Q: What surface of its target, Ho5U methyltransferase, does this 77-residue minibinder cover?

Target: MNDVIKEMERYAEANNVPIIERDSIKFIQKYIKLNNVKKILELGTAIGYSAILMASVDDDVEITTIERDDKRYREAVKNVNRTGMDKRIEIVFNDALDVNLVDHEYDLIFIDAAKGQYIKFFEKFQNYLSKGGVIITDNLKFHGLVADKDKIESRNVLGLVTKIEKYIEFLRTNEEFVTKFYDIGDGLSVSFRKSDEDVKNID

Starting binder: SEAEDRTPVTEAEAKAVRDLELALQGKPVPPNDLAAIRKVFALLIAKAKAEGLTPKHLRRLRRFGGQVLDYIEEENQ

Co-folded model of the target and the binder:
Amino acid sequence: MNDVIKEMERYAEANNVPIIERDSIKFIQKYIKLNNVKKILELGTAIGYSAILMASVDDDVEITTIERDDKRYREAVKNVNRTGMDKRIEIVFNDALDVNLVDHEYDLIFIDAAKGQYIKFFEKFQNYLSKGGVIITDNLKFHGLVADKDKIESRNVLGLVTKIEKYIEFLRTNEEFVTKFYDIGDGLSVSFRKSDEDVKNID
Amino acid sequence: SEAEDRTPVTEAEAKAVRDLELALQGKPVPPNDLAAIRKVFALLIAKAKAEGLTPKHLRRLRRFGGQVLDYIEEENQ
Repeated sequence: MNDVIKEMERYAEANNVPIIERDSIKFIQKYIKLNNVKKILELGTAIGYSAILMASVDDDVEITTIERDDKRYREAVKNVNRTGMDKRIEIVFNDALDVNLVDHEYDLIFIDAAKGQYIKFFEKFQNYLSKGGVIITDNLKFHGLVADKDKIESRNVLGLVTKIEKYIEFLRTNEEFVTKFYDIGDGLSVSFRKSDEDVKNID
Repeated sequence: SEAEDRTPVTEAEAKAVRDLELALQGKPVPPNDLAAIRKVFALLIAKAKAEGLTPKHLRRLRRFGGQVLDYIEEENQ
């Protein structure tokens, strides 16, 4: 296990592959453990780093993860097989917006792909939540640039930051979901249905 | 934790972030030039490593660059 994780980190360094920050993955792992999360949907597999670390929390955690890039998908398959988690982690090679999953009962949906598509991901996959399930979104501070938008000179970076801002406003004004924002790593949100507030308060 | 919160970045980390932003700023990125931009990112990451950025800071820098490149590719589709 630790050897495969270290190799993924070395691979990411050598190939400039973005992988989740340590503080962010630790927060998600703690959530999985404390809330007895069993079924996870991840949007954005990359090389499988976050999926493997989430599955490592408990032997009965099952993950469906979606990746659209062929090279990243093939590397994720290799890494999952090397951990022996191939029966608990299903990697779907597809665009998340085009996929039709059979299972619609996920305790945790993790959005860590295509920053410009966050609202579309949320709207499509909110229907895949189990009762009491949550949607977690990563990178909402985007290296501090969301707070410092006026200092951005690149049109591409400004465009991305603007879409993250629109997503945050979408979360804050959502009529069906409550969202908590955490200043952990590069910013995380945890969204859950308002109808689950009574269940959460029992939590 | 507060120790791992968004504390002020080191001078070297701030410089590396600025260098990456400037590499993306100078002109519209044609769809066929993504490979060249990825090479520029690799060089900037190597420079940041040589200047002493920690593995944690290098991971952040790689995420920043990769996320912007992924966004550019999506907008070109």

A: Mostly the target's stretch from F142 to K163, plus patches around P18 to E21 and A114 to K115. The binder's fourth helix supplies most of the contact. The structures and binding effects described here, however plausible, are only computed predictions, not measurements.

Q: Take the binder mutant E21R+F64M+Y71W. Its E21 hydrogen-bonds to the target's E153 backbone, F64 rests on F142, H143 and L145, and Y71 lies against N156, G159, L160 and K163. How does it compare with the start?

A: It is predicted to bind worse, with no reliable placement on the target. Altering both aromatic side chains may spoil their fit, but no mutation can be singled out.

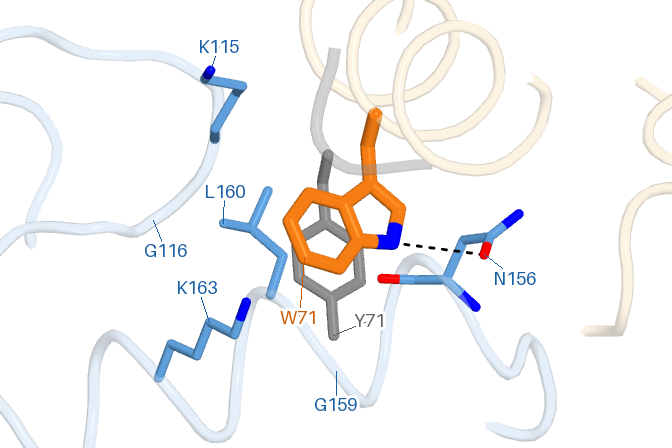
Y71W near the target's N156, G159, L160 and K163, with the old side chain gray, the new one orange and target residues blue. The close-ups each come from a single predicted structure, whose polar contacts are dashed; the text goes by what most predictions agree on, which may be fewer bonds.

Q: The binder's R60 forms a salt bridge with the target's E21. Is R60F a stronger or weaker binder than the running best, still the start?

A: Weaker, by prediction. Its pose is uncertain, and a greasy ring probably suits this polar spot poorly.

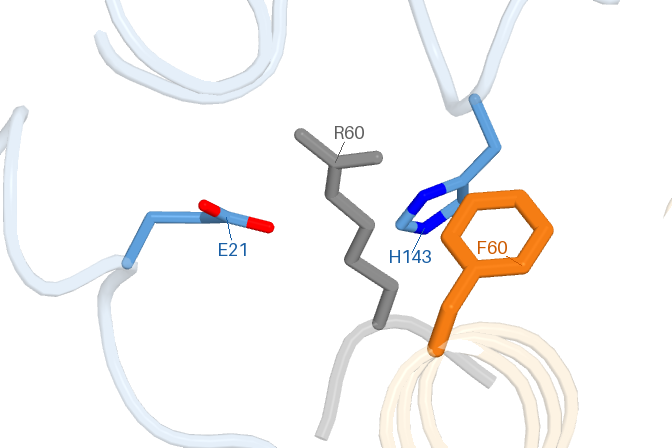
R60F beside the target's E21 and H143.

Q: The binder's D5, in the first helix, has no lasting target contact. Does D5H compromise recognition?

A: No, predicted recognition is about unchanged, though the mutant's pose is doubtful. There was no interaction to lose, and the starting design stays.

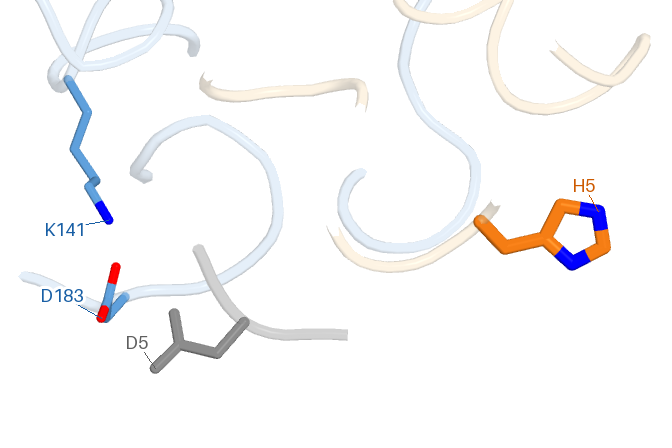
D5H, overlaid on the earlier pose, with the target's K141 and D183.

Q: Consider R62K+R63Y+G66L+Y71Q, all in the fourth helix. The binder's R62 touches the target's E13, G66 grazes P18, and Y71 covers the L160 patch. R63 lies along P18 to E21, hydrogen-bonds to N139 and the I19 backbone, and pairs with D112 and D138. How does binding compare?

A: It is expected to be worse, and no clear pose emerges. Tyrosine cannot replace R63's salt bridges, which may matter, though the other mutations could contribute.

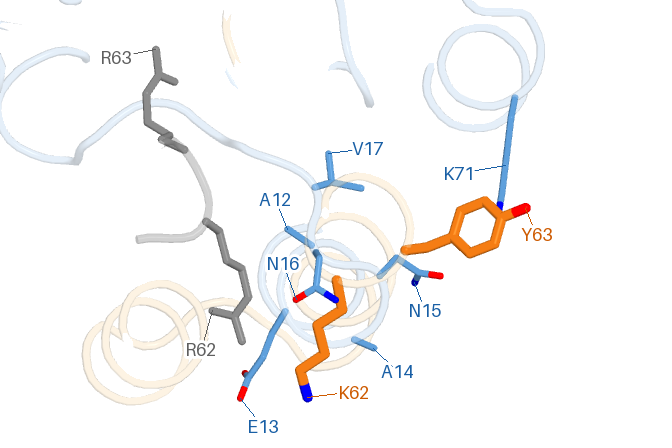
R63Y and R62K, overlaid on the earlier pose, near the target's A12 to V17.

Q: In E21Y+K27P+L34V, the binder's E21 bonds to the target's E153 backbone, while K27 and L34 make no regular contact. Stronger or weaker?

A: Neither, it is modelled as about on par and is not kept. None of the new residues engages the target steadily, so that hydrogen bond seems dispensable.

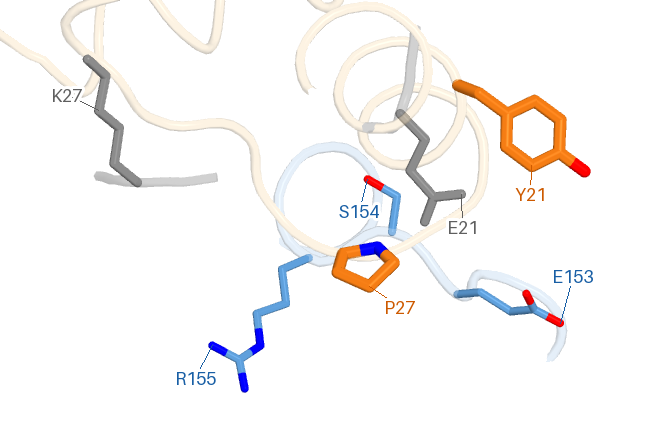
E21Y and K27P near the target's E153, S154 and R155, with the old binder overlaid on the new pose.

Q: The binder's R62 meets the target's E13, V68 meets V157, and Y71 and I72 both lean on N156. Does R62N+V68Y+Y71G+I72Y compromise recognition?

A: Yes, in the predictions, which yield no trustworthy pose. Removing one ring and adding others nearby probably disrupts the fit of the fourth helix.

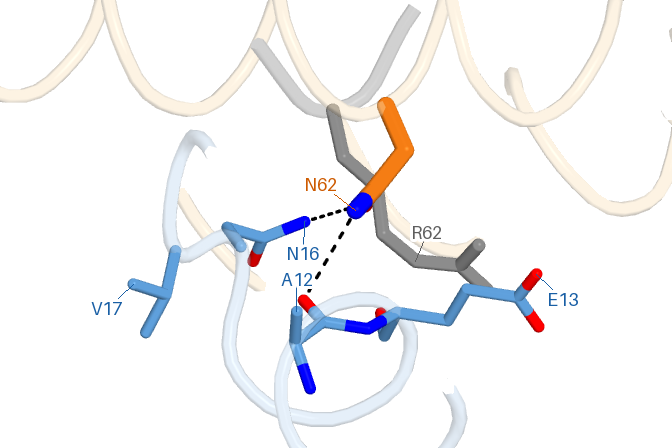
R62N near the target's A12, E13, N16 and V17.

Q: Now E21Y+A36G+G66A+E75Q. The binder's E21 has its bond to the target's E153, A36 has no stable partner, G66 skims P18, and E75 forms a salt bridge with K163. How does this compare?

A: It is predicted to bind better and becomes the running best. The binder's Y21 settles against the target's L145 and V157, and A66 against N16 and P18, while Q75 only brushes K163 and G36 stays clear. The pose moves, bringing the binder's R6 to E9 and R22 and costing R63 its bond to N139. Extra nonpolar contact may help, but the earlier E21Y mutant showed no gain, so the tyrosine cannot simply take the credit.

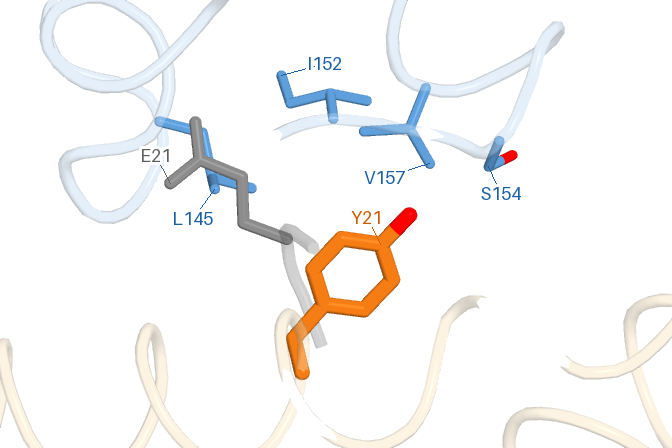
E21Y near the target's L145, I152, S154 and V157, with the old binder overlaid on the new pose.

Q: In this design, the binder's V9 grazes the target's E21, R18 lies on G144 and L145 and pairs with D148, and L22 touches L145 and K151. E74 rests on A114 and hydrogen-bonds to the G116 and Q117 backbone. Is V9Y+R18Y+L22F+E74D stronger or weaker?

A: Much weaker, by prediction, with no dependable pose. A lost salt bridge, crowding by the rings or the shorter reach of D74 could each be responsible.

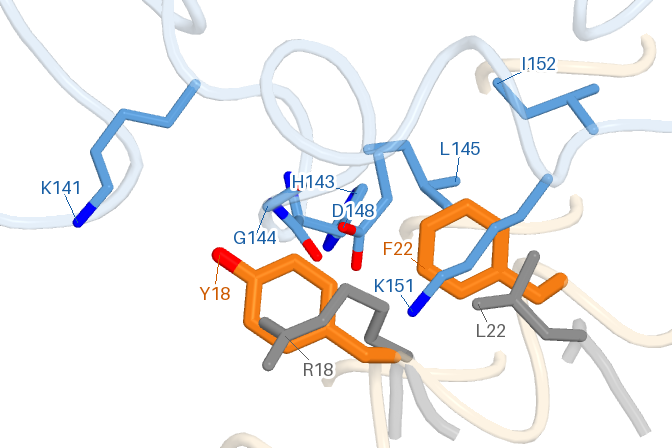
R18Y and L22F, overlaid on the earlier pose, near the target's G144, L145, D148 and K151.

Q: Does E74L alone, at that contact with the target's A114, G116 and Q117, compromise recognition?

A: Yes, predicted recognition drops sharply, and the binder's placement becomes unclear. Leucine cannot accept hydrogen bonds from the backbone. Since the mutant containing aspartate also fared badly, the site may need both glutamate's polar tip and its length.

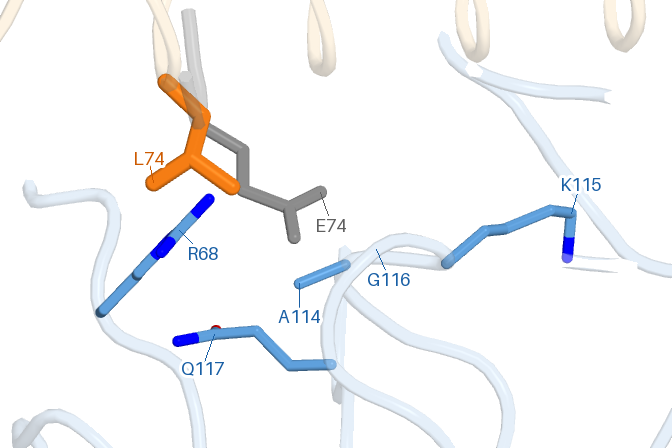
E74L beside the target's A114, K115, G116 and Q117.

Q: The binder's loop residue Q25 touches the target's I152 and bonds to the K151 and E153 backbone. G26 skims E153, and R59 touches E13. How does Q25Y+G26A+R59A compare?

A: It is computed to bind worse, without a convincing pose. Losing the glutamine's hydrogen bonds or the glycine's flexibility might unsettle the loop, but the effects cannot be separated.

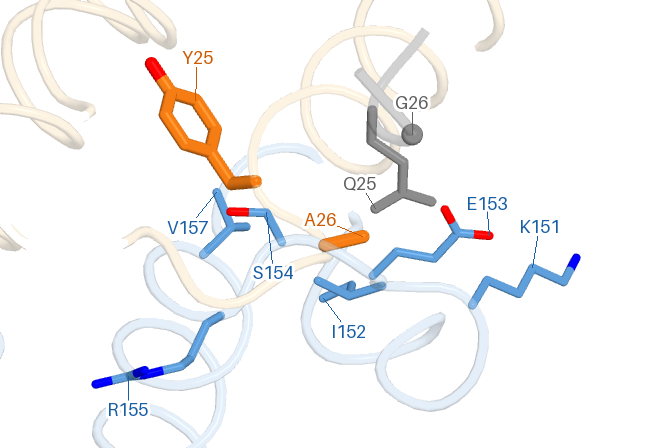
Q25Y and G26A, overlaid on the earlier pose, near the target's K151 to R155.

Q: R60E reverses the charge of the binder residue paired with the target's E21. Stronger or weaker?

A: Far stronger, by prediction, making it the running best. E60 hydrogen-bonds to the target's H143, despite sitting near the like-charged E21. The binder repositions: its D33 gains a bond to S154, Y21 reaches N16, and R6 lets go of E9 and R22. Phenylalanine here was unfavorable, so removing arginine is not enough. The new seating and polar contacts probably outweigh the repulsion.

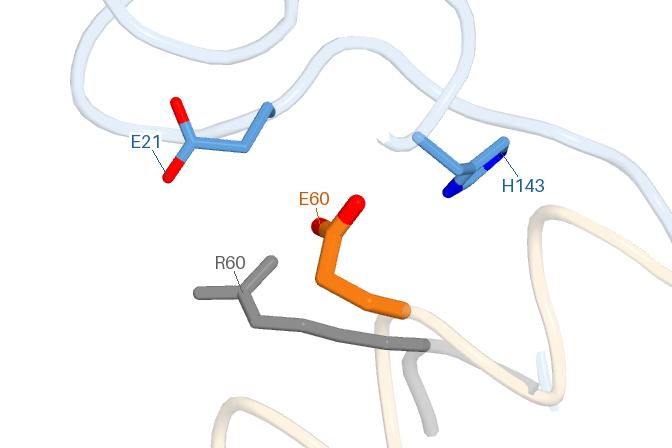
R60E beside the target's E21 and H143.

Q: The binder's L43 now touches the target's K151, and F64 nestles among F142, H143, L145 and V157. A66 meets N16 and P18, and Q77 bonds to R68. Does L43E+F64Q+A66F+Q77Y compromise recognition?

A: Yes, severely in the model, leaving no credible pose. Plausibly, polar glutamine suits F64's largely hydrophobic patch poorly and phenylalanine overfills position 66, though neither is tested alone.

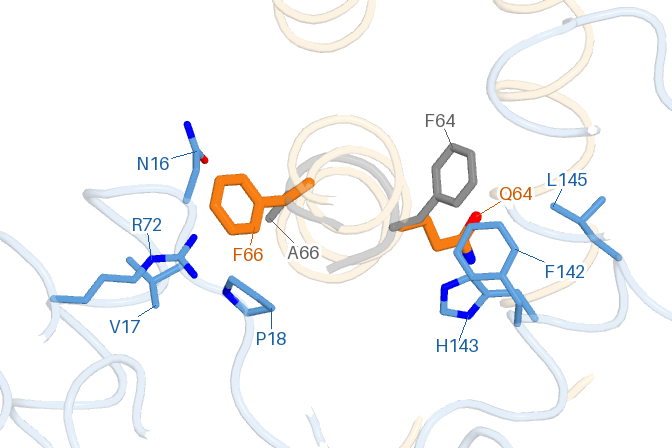
F64Q and A66F near the target's N16, P18, F142, H143 and L145.

Q: The binder's V68 sits against the target's V157. How does V68T compare with the running best?

A: It is predicted to bind far worse. T68 makes only glancing contact with F142, V157 and L160, and the pose shifts, breaking the bond from the binder's D33 to S154. Threonine has nearly valine's shape, so the likely problem is a hydroxyl in hydrophobic surroundings.

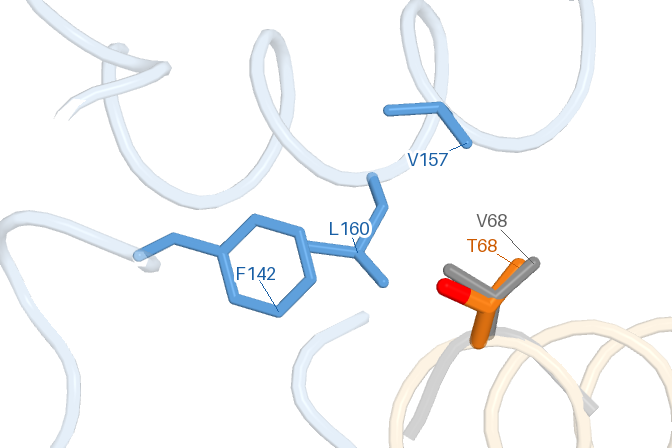
V68T among the target's F142, V157 and L160.

Q: What about L34V+G36A+A66G+V68T? The binder's L34 is off the interface, G36 grazes the target's E153 and S154, A66 meets N16 and P18, and V68 meets V157. Stronger or weaker?

A: Much weaker, as modelled. V34 and A36 hold no contact, G66 and T68 touch only lightly, and the binder's D33 loses contacts with R155 and N156. V68T could account for the drop by itself, so this says little about the others.

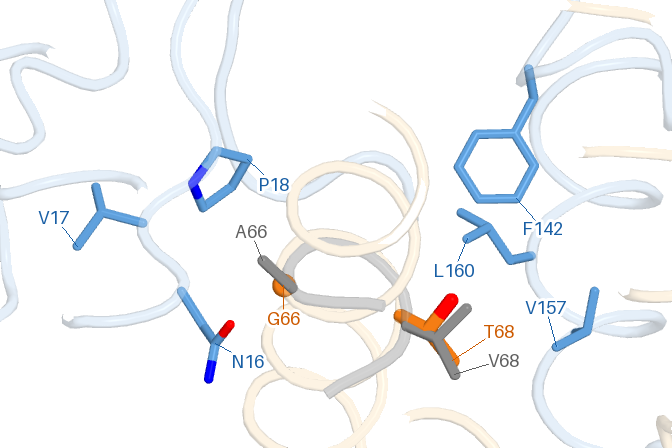
A66G and V68T near the target's N16, P18, F142, V157 and L160.

Q: The binder's N32 skims the target's R155, E60 bonds to H143, and F64 and V68 share the patch around V157. Does N32T+E60Q+F64M+V68T compromise recognition?

A: Yes, the predicted loss is large. In a shifted pose, T32 loses touch, Q60 only brushes H143, M64 keeps just H143, and T68 sits loosely. Thinner hydrophobic contact is a likely cause, but V68T again obscures what the rest do.

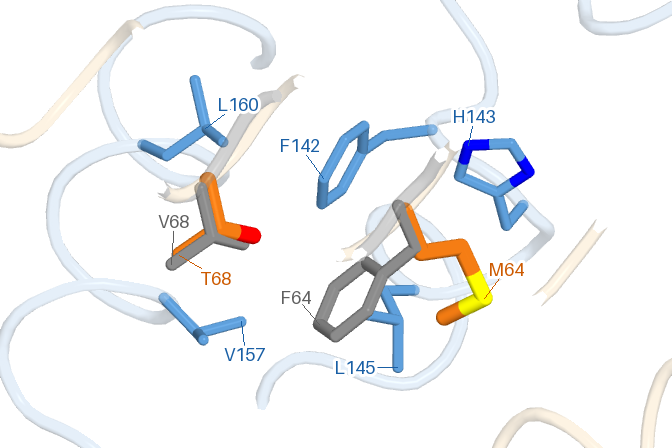
F64M and V68T near the target's F142, H143, L145, V157 and L160.

Q: In L20S+D33E+A42E, the binder's L20 and A42 have no steady partners, while D33 hydrogen-bonds along the target's S154, R155 and N156. How does binding compare?

A: It is expected to be better, and this becomes the running best. E33 keeps those bonds and also lies against N156, while S20 and E42 stay off the target. The binder's R63 gains contact with D186, and Q67 with K115. Glutamate's extra reach may help, though it is not isolated.

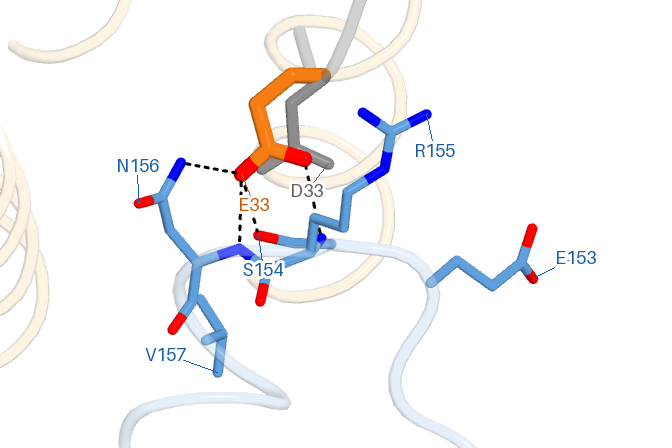
D33E beside the target's S154, R155 and N156.

Q: The binder's E33 holds the target's S154 to N156, E60 now sits near E21 without its H143 bond, and E74 rests on A114. Is E33D+E60L+E74G stronger or weaker?

A: Far weaker, by prediction, with no well-defined pose. Aspartate at 33 served in earlier designs, so suspicion falls on 60 and 74, where nonpolar replacements were already unfavorable.

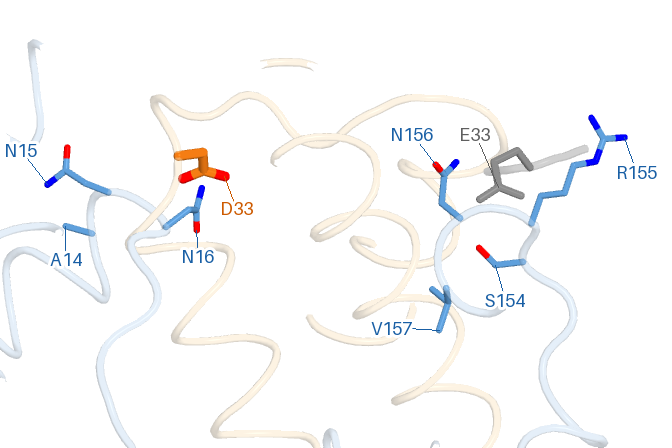
E33D, overlaid on the earlier pose, with the target's S154 to V157.

Q: Which design is best overall?

A: The one carrying L20S+E21Y+D33E+A36G+A42E+R60E+G66A+E75Q. It is predicted to bind far better than the start, with a confidently modelled interface.

Final binder: SEAEDRTPVTEAEAKAVRDSYLALQGKPVPPNELAGIRKVFELLIAKAKAEGLTPKHLRELRRFGAQVLDYIEEQNQ

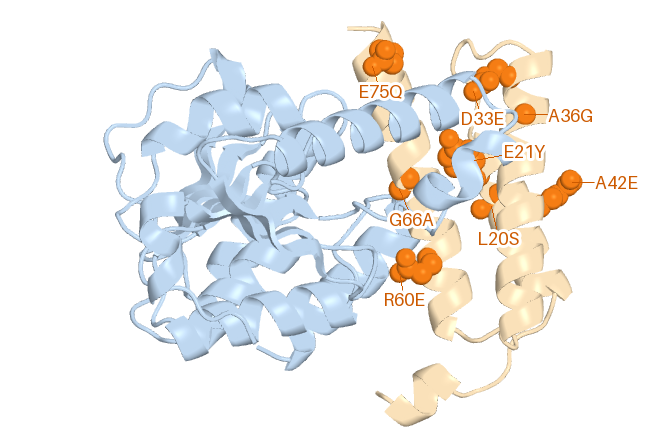
The final complex, with the target pale blue, the binder pale orange and side chains that differ from the start as orange spheres.

Q: What does this target want from a binder?

A: The predictions favor a hydrophobic center, with the binder's V40, L44, F64 and V68 covering the patch formed by the target's F142, H143, L145 and V157, and Y71 lying along N156 to K163. Small A66 fits against N16 and P18.

Around that, they favor polar side chains on the binder: an acid at 33 for the target's S154 to N156, glutamate at 60, and glutamate at 74 beside A114. The binder's K39, K47, K56, R62 and R63 pair with the target's E153, D148, E21, E13 and D186 respectively, and its D70 with R72. Single mutations support the choices at 60, 68 and 74; the rest is inferred from contacts and combined mutants.

The predictions argue against a hydroxyl at 68, greasy side chains at 60 or 74 and, less certainly, replacing the rings at 64 and 71. They also caution against judging a charge by its nearest partner, since the largest predicted gain comes from giving up a salt bridge at 60.